User: The target is an acyl carrier protein from Bacteroidota.

Target sequence: MEIKEFIEKFAEIFDETDASTLTPETKFREIDEWSSISALGVIALADEEFDVELSGSELRQVNTIQELYNLISSK

Starting nanobody, numbered sequentially along the chain: QVQLQESGGGLVQAGGSLTLSCAVSGLTSNIHLDGWFRQAPGKEREFVAAILKRGGNQYYTDSVKGRFTISRDNAKNTVFLQMNSLKPEDTAVYYCAALVRSRYLTNYGKRSGIYWGQGTQVTVSS

Modelled complex:
């Protein structure tokens, strides 16, 4: 999966935040809609789309969408 | 669609225990994870615990680690939250939640796949 497609799927976690507002450099916790629901959405995305178990501690180690993509893709 | 119904709430003294149950029905094969959230009066709904459908990995907020345990009975499509060593700060309405695969929902204008129960009150007295 390429970064552009990853950003599209990442944006699906949110109700009001469009993929068009996001870049690889976006700090995802600074998205206005970011919440604990969003964090669970990321964990579910990793599981379903990448067959990867993403821990809460691993998620805390990354800040940008690019870093998140790289972490999930490396596992 | 997914339907969720909580039970097991009530009044309990500090240090006590309660078990919450969440009966899940409908299109349960689409569920990624099940979870519990809580909302105290005047506060926003906050995450408590979640369990992945695949593999059963469990996630907890820091304030409940070691005291609360989430589990699932797959045969009954029921999610449990065992709450031990309860504190007055745990007083809230507890909501069961299910996160489903959001892409299927677009025909009705909604991408997000979180479904909520009606809530069950937990009150911890000192």

All structures and binding changes here are computational predictions rather than observations.

Might the L99N+I114V mutant be expected to bind more poorly?

Model: Yes, poorer binding is expected. In the binder's CDR3, L99 grazes target L40, G41 and A44, while I114 rests on target I37. The mutant has no reliable pose. A polar amide and a shorter side chain may cover this nonpolar patch less well.

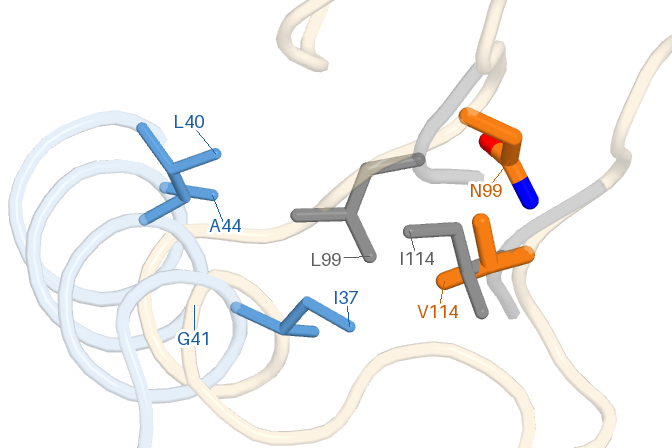
L99N+I114V overlaid on the parent's pose near target I37, L40, G41 and A44, with old side chains gray, new ones orange and target residues blue. Each close-up shows one of several predicted models, with close polar atoms joined by dashes; only those that persist from model to model count as bonds in the text.

User: Does D34T+R111K strengthen binding?

Model: Yes, it is predicted to, and this becomes the parent sequence. Binder position 34, in CDR1, makes no stable target contact either way. In CDR3, R111 hydrogen-bonds to the target's F14 backbone, whereas K111 forms a salt bridge with target D18. That pairing may help, as may removing a negative charge near an acidic target, but the substitutions' effects cannot be separated.

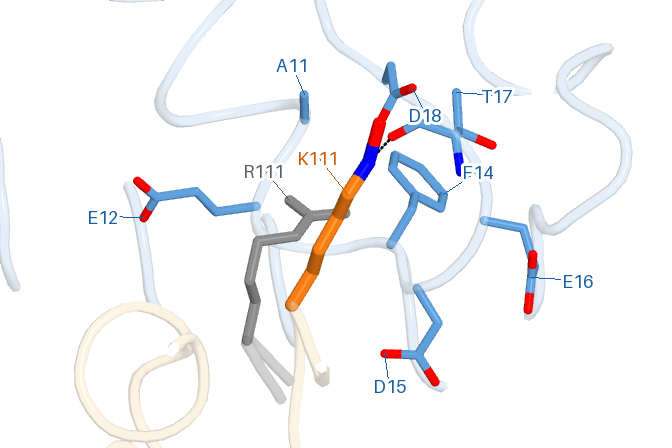
R111K beside target F14, D15 and D18.

User: Compared with the parent sequence, does R101G improve binding?

Model: No, predicted binding declines, so the parent stays. The binder's R101, in CDR3, forms a salt bridge with target E48. Glycine cannot supply one and may also loosen the loop; the model finds no dependable pose.

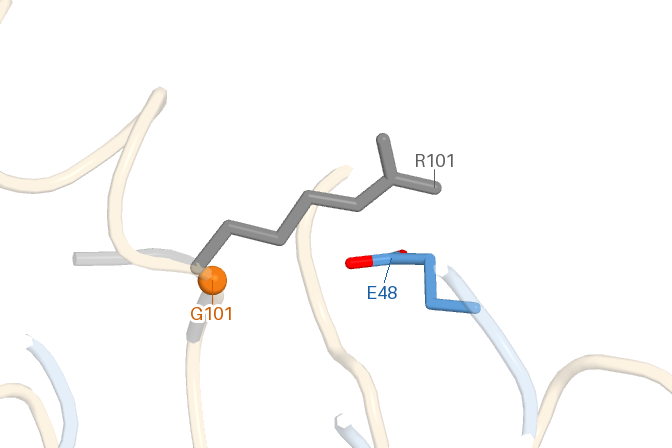
R101G beside target E48.

User: Might A50S+R101Q bind more poorly?

Model: Yes, much poorer binding is expected, with no trustworthy pose. Glutamine lacks the charge that binder R101 offers target E48. Serine also adds a hydroxyl in CDR2, where A50 lightly touches the target's nonpolar L40. Either could contribute.

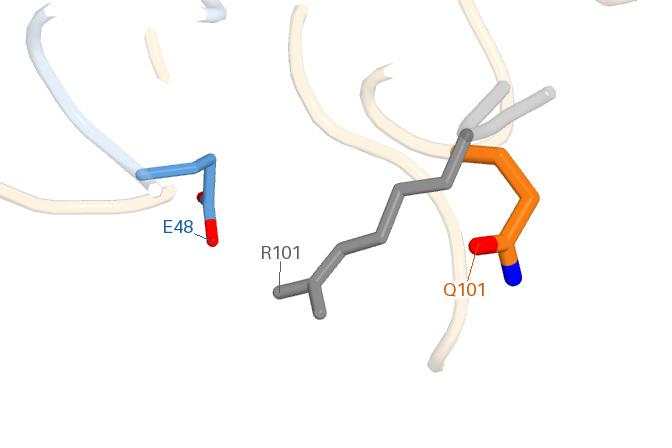
R101Q overlaid on the parent's pose near target E48.

User: Does G55S+S112I strengthen binding?

Model: Yes, greatly in the prediction, making this the new parent sequence. The binder's G55, in CDR2, has no lasting contact, but serine there hydrogen-bonds to target D47. In CDR3, S112 hydrogen-bonds with target I13 and D15; I112 instead packs against target E12 and I13, with a backbone-to-backbone hydrogen bond to E12. Binder R54 also gains packing against target D47 and D51. Both loops seem to fit more closely, so neither substitution gets sole credit.

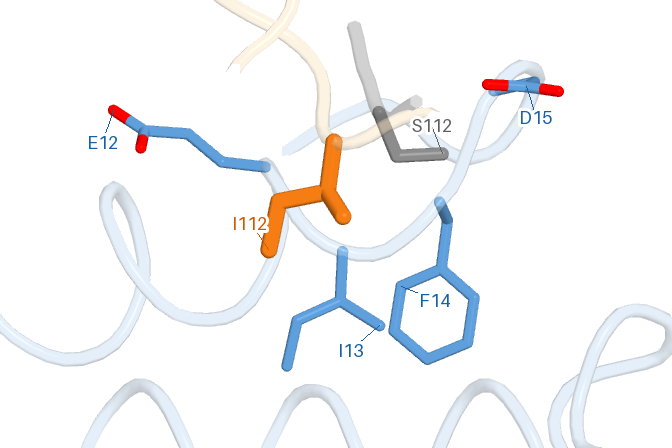
S112I beside target E12, I13, F14 and D15.

User: Does L52N improve on the parent sequence?

Model: No, predicted binding falls sharply, and the pose becomes uncertain. The binder's L52, in CDR2, lies against target I43 and D47. Asparagine is similar in size but polar, which suggests that leucine's nonpolar surface matters here.

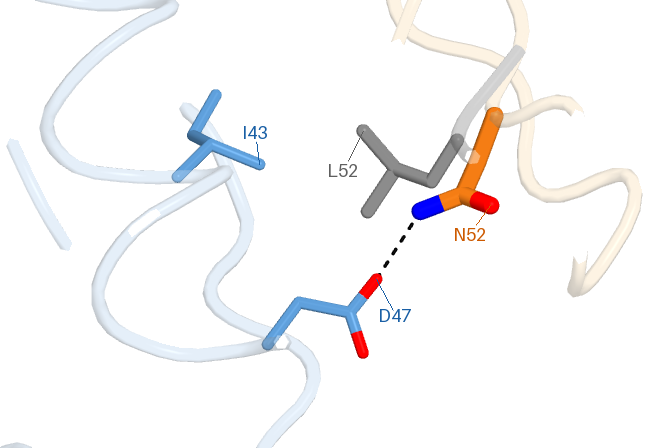
L52N beside target I43 and D47.

User: Might L33A+L99H be expected to bind more poorly?

Model: Yes, it should bind less well. In the binder's CDR1, A33 still touches target L40 as leucine does, but H99 packs on target G41 instead of L40. Binder framework residues F37 and F47 also lose L40. Although binder A50 gains that contact, the hydrophobic cluster around it appears thinner.

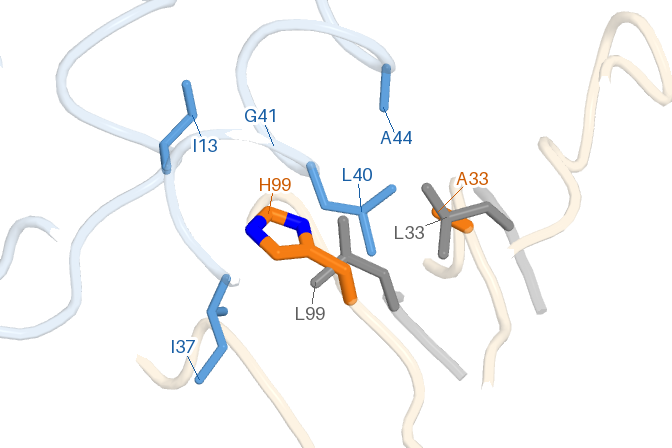
L33A+L99H near target I37, L40, G41 and A44.

User: Does L52Y+R54Y strengthen binding?

Model: No, modelled binding gets far weaker, and no clear pose emerges. The binder's R54, in CDR2, forms salt bridges with target D47 and D51 and hydrogen-bonds to the D47 backbone. Tyrosine cannot replace that charge, and a second ring may crowd the place where binder L52 meets target I43.

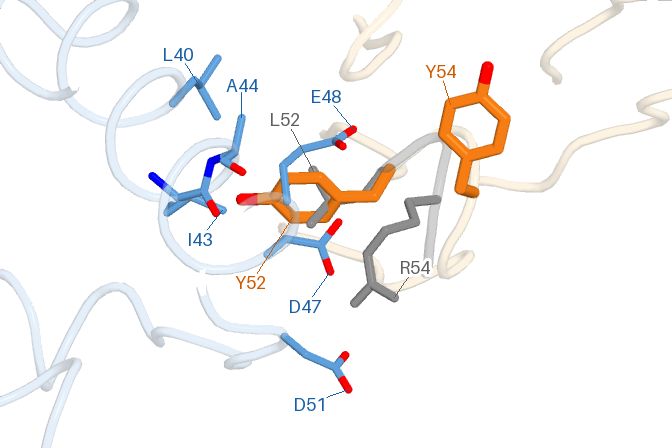
L52Y+R54Y overlaid on the parent's pose near target I43, D47, E48 and D51.

User: Compared with the parent sequence, is R54N+K110Y an improvement?

Model: No, computed binding declines. The binder's short, neutral N54 only brushes target D47 and E48, giving up both of arginine's salt bridges. Binder position 110, in CDR3, just reaches target E12 with either side chain, so the contacts point mainly to position 54.

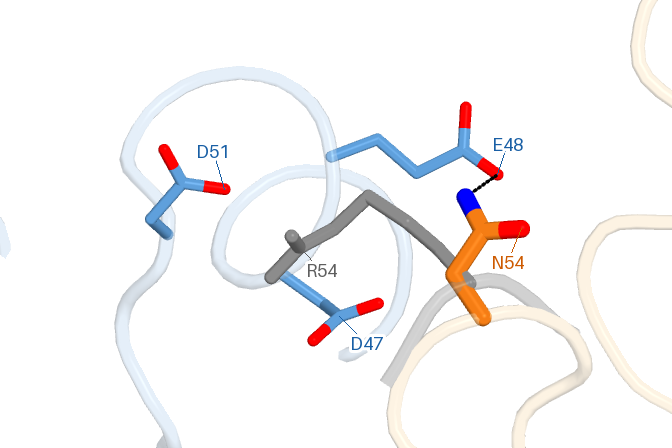
R54N near target D47, E48 and D51.

User: Might H32R bind more poorly?

Model: No, it should bind better, and it becomes the parent sequence. The binder's H32, in CDR1, packs on target A44 and E48 and hydrogen-bonds to E48. Arginine keeps the packing and makes a salt bridge with E48. A full positive charge probably suits this glutamate better than a mostly neutral histidine, even though binder I112 loses its packing and R54 slips off E48.

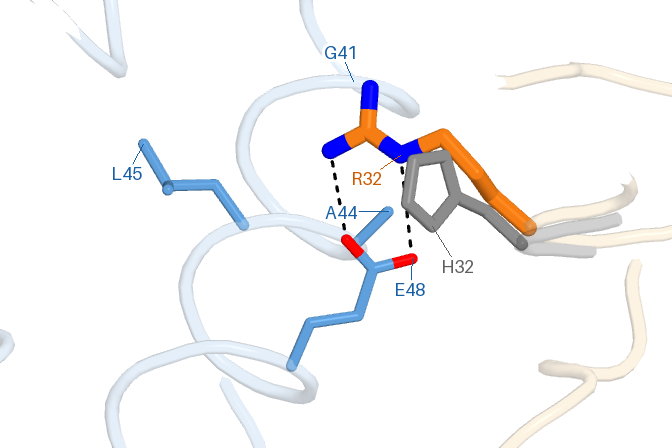
H32R beside target G41, A44, L45 and E48.

User: Does L52M+R101N strengthen binding?

Model: No, it is predicted to bind far more weakly. Binder M52 keeps target D47 but trades I43 for A44, and binder Y59 loses its hydrogen bond to the target's L54 backbone. Flexible methionine may seat CDR2 differently from branched leucine. Binder R101 now only skims target E48 and N101 makes no stable contact, though the lost positive charge could still matter.

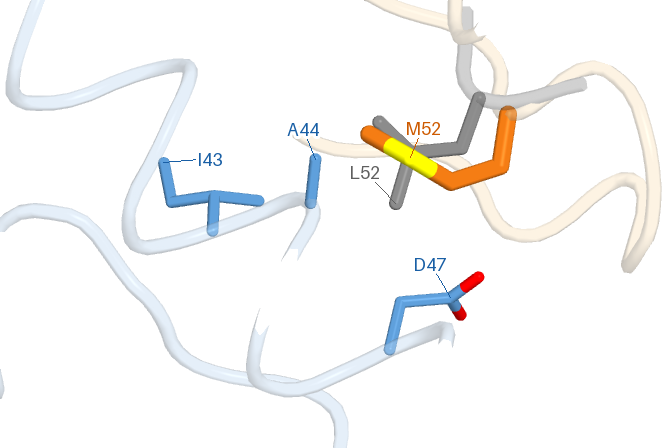
L52M beside target I43, A44 and D47.

User: Does R54Y+N57R improve binding over the parent sequence?

Model: No, predicted binding declines steeply. Binder Y54 hardly reaches target D47 and E48. Nearby in CDR2, N57 packs on target E53, while R57 keeps that contact and takes over the salt bridges to D47 and D51. Binder L52, however, loses target I43. Supplying the charge from another position apparently does not restore the fit.

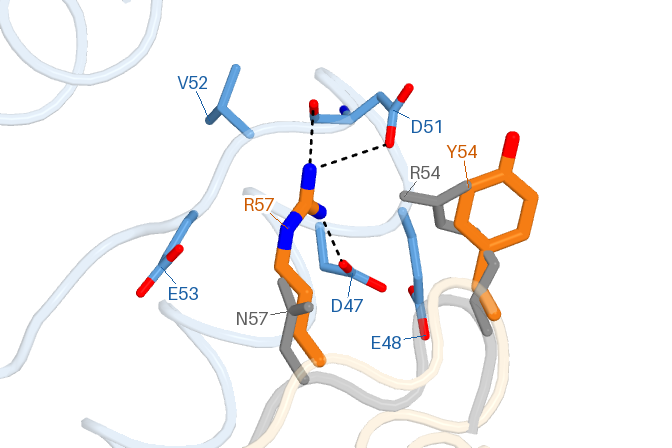
R54Y+N57R near target D47, E48, D51, V52 and E53.

User: Might L52G+R54T be expected to bind more poorly?

Model: Yes, far poorer binding is expected. Binder G52 has no side chain to cover target I43, and T54 has no steady contact in place of arginine's salt bridges. The pose shifts, and binder N57 and Y59 hydrogen-bond to target D47, seemingly without making up the loss.

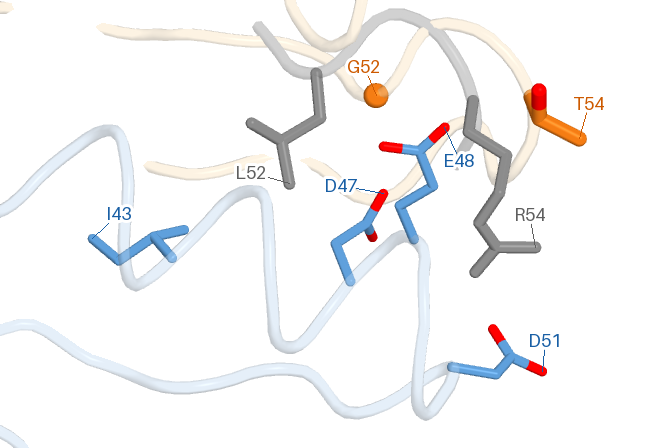
L52G+R54T near target I43, D47, E48 and D51.

User: Does R54F+S55P strengthen binding?

Model: No, predicted binding gets much weaker, without a convincing pose. Phenylalanine cannot form the binder's salt bridges to target D47 and D51. Proline lacks the hydroxyl that binder S55 offers D47, and may also distort the loop.

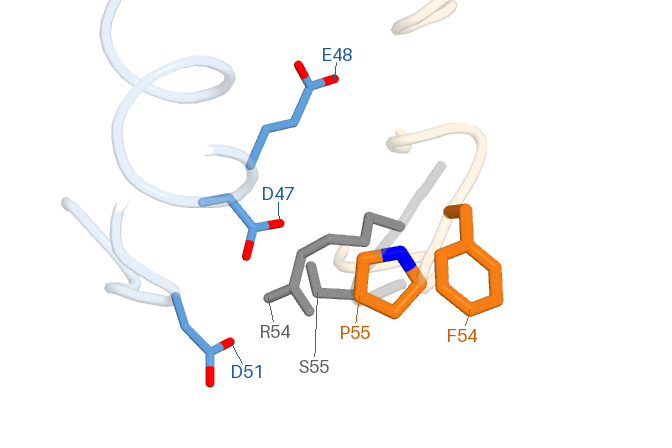
R54F+S55P near target D47, E48 and D51.

User: Against the parent sequence, does R54Y+I114F improve binding?

Model: No, modelled binding drops a long way. Binder Y54 packs on target D47, but the salt bridges and backbone hydrogen bond disappear. F114 rests on target I37 as isoleucine does, while binder L99 loses target L40. Packing alone seems a poor replacement for charge at position 54.

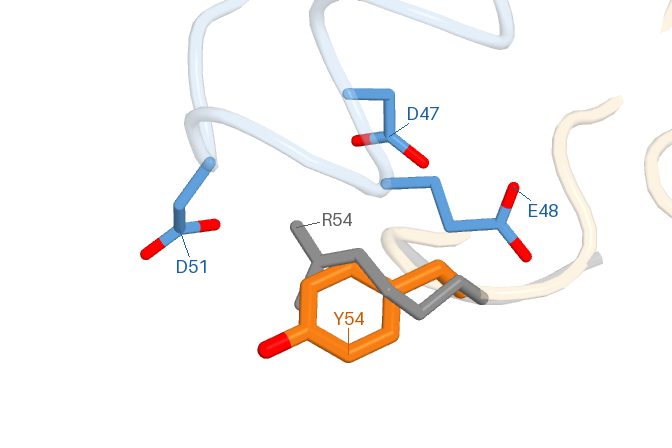
R54Y beside target D47, E48 and D51.

User: Might N57Q+L99V bind more poorly?

Model: Yes, it should be weaker. Binder Q57 keeps the packing on target E53 and adds a hydrogen bond to it. The shorter V99, though, loses target L40 and only grazes I37. The lost hydrophobic contact may outweigh the new polar one.

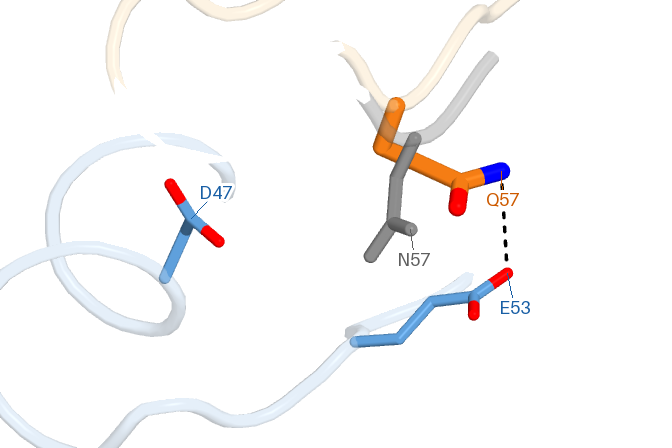
N57Q near target D47 and E53.

User: Does S55N+K111R strengthen binding?

Model: No, computed binding gets far weaker. Binder N55 hydrogen-bonds to target D47, as serine does. Restoring R111 exchanges lysine's packing on target D15 for a hydrogen bond to the F14 backbone, and binder N57 loses target E53. These modest changes do not readily explain so large a drop.

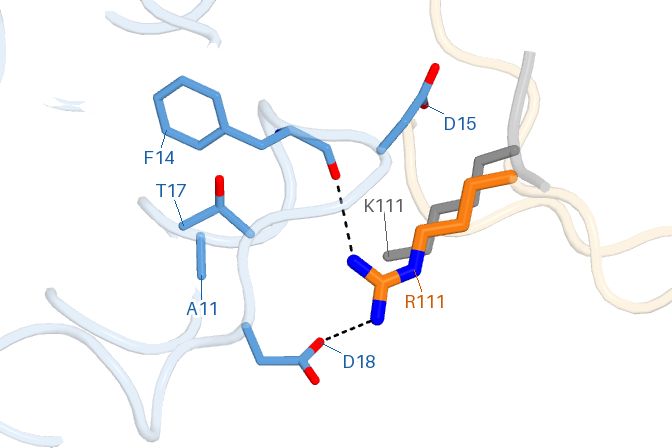
K111R beside target F14, D15 and D18.

User: Does A50S+Y59R bind better than the parent sequence?

Model: No, predicted binding declines greatly. The binder's Y59, in CDR2, packs on target I43 and L54 and hydrogen-bonds to the L54 backbone. Arginine retains only the I43 contact, and S50, like alanine, scarcely touches target L40. Even on this acidic target, added positive charge may be unhelpful where the neighbors are nonpolar.

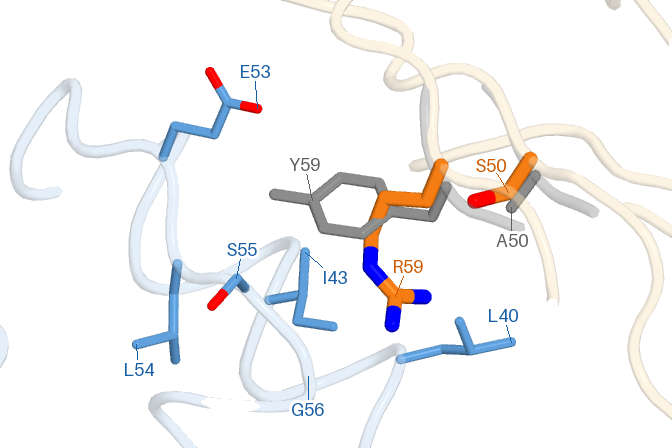
A50S+Y59R near target L40, I43 and L54.

User: Might Y59A be expected to bind more poorly?

Model: Yes, poorer binding is expected. Binder A59 makes no stable target contact, and a new salt bridge between binder D62 and target R60 does not appear to compensate. This single substitution suggests that tyrosine's packing and hydrogen bond are useful together.

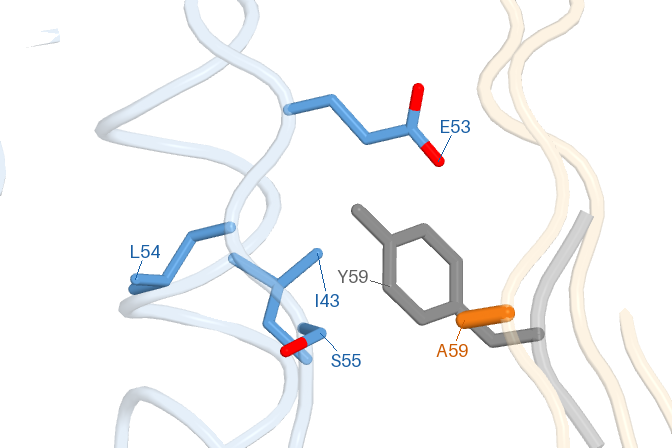
Y59A near target I43, E53, L54 and S55.

User: Which design is best overall, and what does this target want from a binder?

Model: The best carries H32R+D34T+G55S+R111K+S112I. It has a confidently modelled interface and is predicted to bind far better than the start.

Final sequence: QVQLQESGGGLVQAGGSLTLSCAVSGLTSNIRLTGWFRQAPGKEREFVAAILKRSGNQYYTDSVKGRFTISRDNAKNTVFLQMNSLKPEDTAVYYCAALVRSRYLTNYGKKIGIYWGQGTQVTVSS

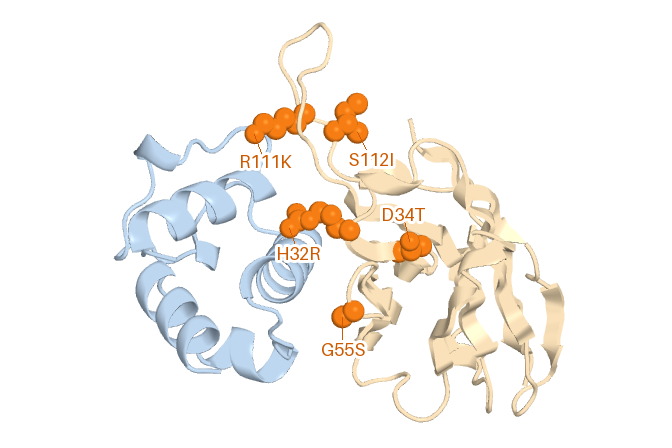
The whole final complex, with the target pale blue, the binder pale orange and side chains that differ from the start as orange spheres.

The predictions favor nonpolar cover for the target's hydrophobic patch: binder L33, F37, F47 and L99 around target L40, binder I114 on target I37, and binder L52 on target I43. Binder Y59 extends that cover with its ring and hydrogen-bonds to the target's L54 backbone.

Around the patch, they favor well-placed positive charges and hydrogen-bond donors. Binder R32 pairs with target E48, R54 with target D47 and D51, and S55 with target D47, while binder K110 and K111 meet the target's acidic loop at E16 and D15. Binder R101 also seems worth keeping. T34, S55, K111 and I112 arrive in pairs, so their individual value is uncertain.

The predictions disfavor neutral residues at binder position 54, replacing leucine at 52 or 99, and removing the tyrosine at 59, although much of that evidence comes from double substitutions. A new hydrogen bond or salt bridge is best not bought at the cost of the existing hydrophobic fit.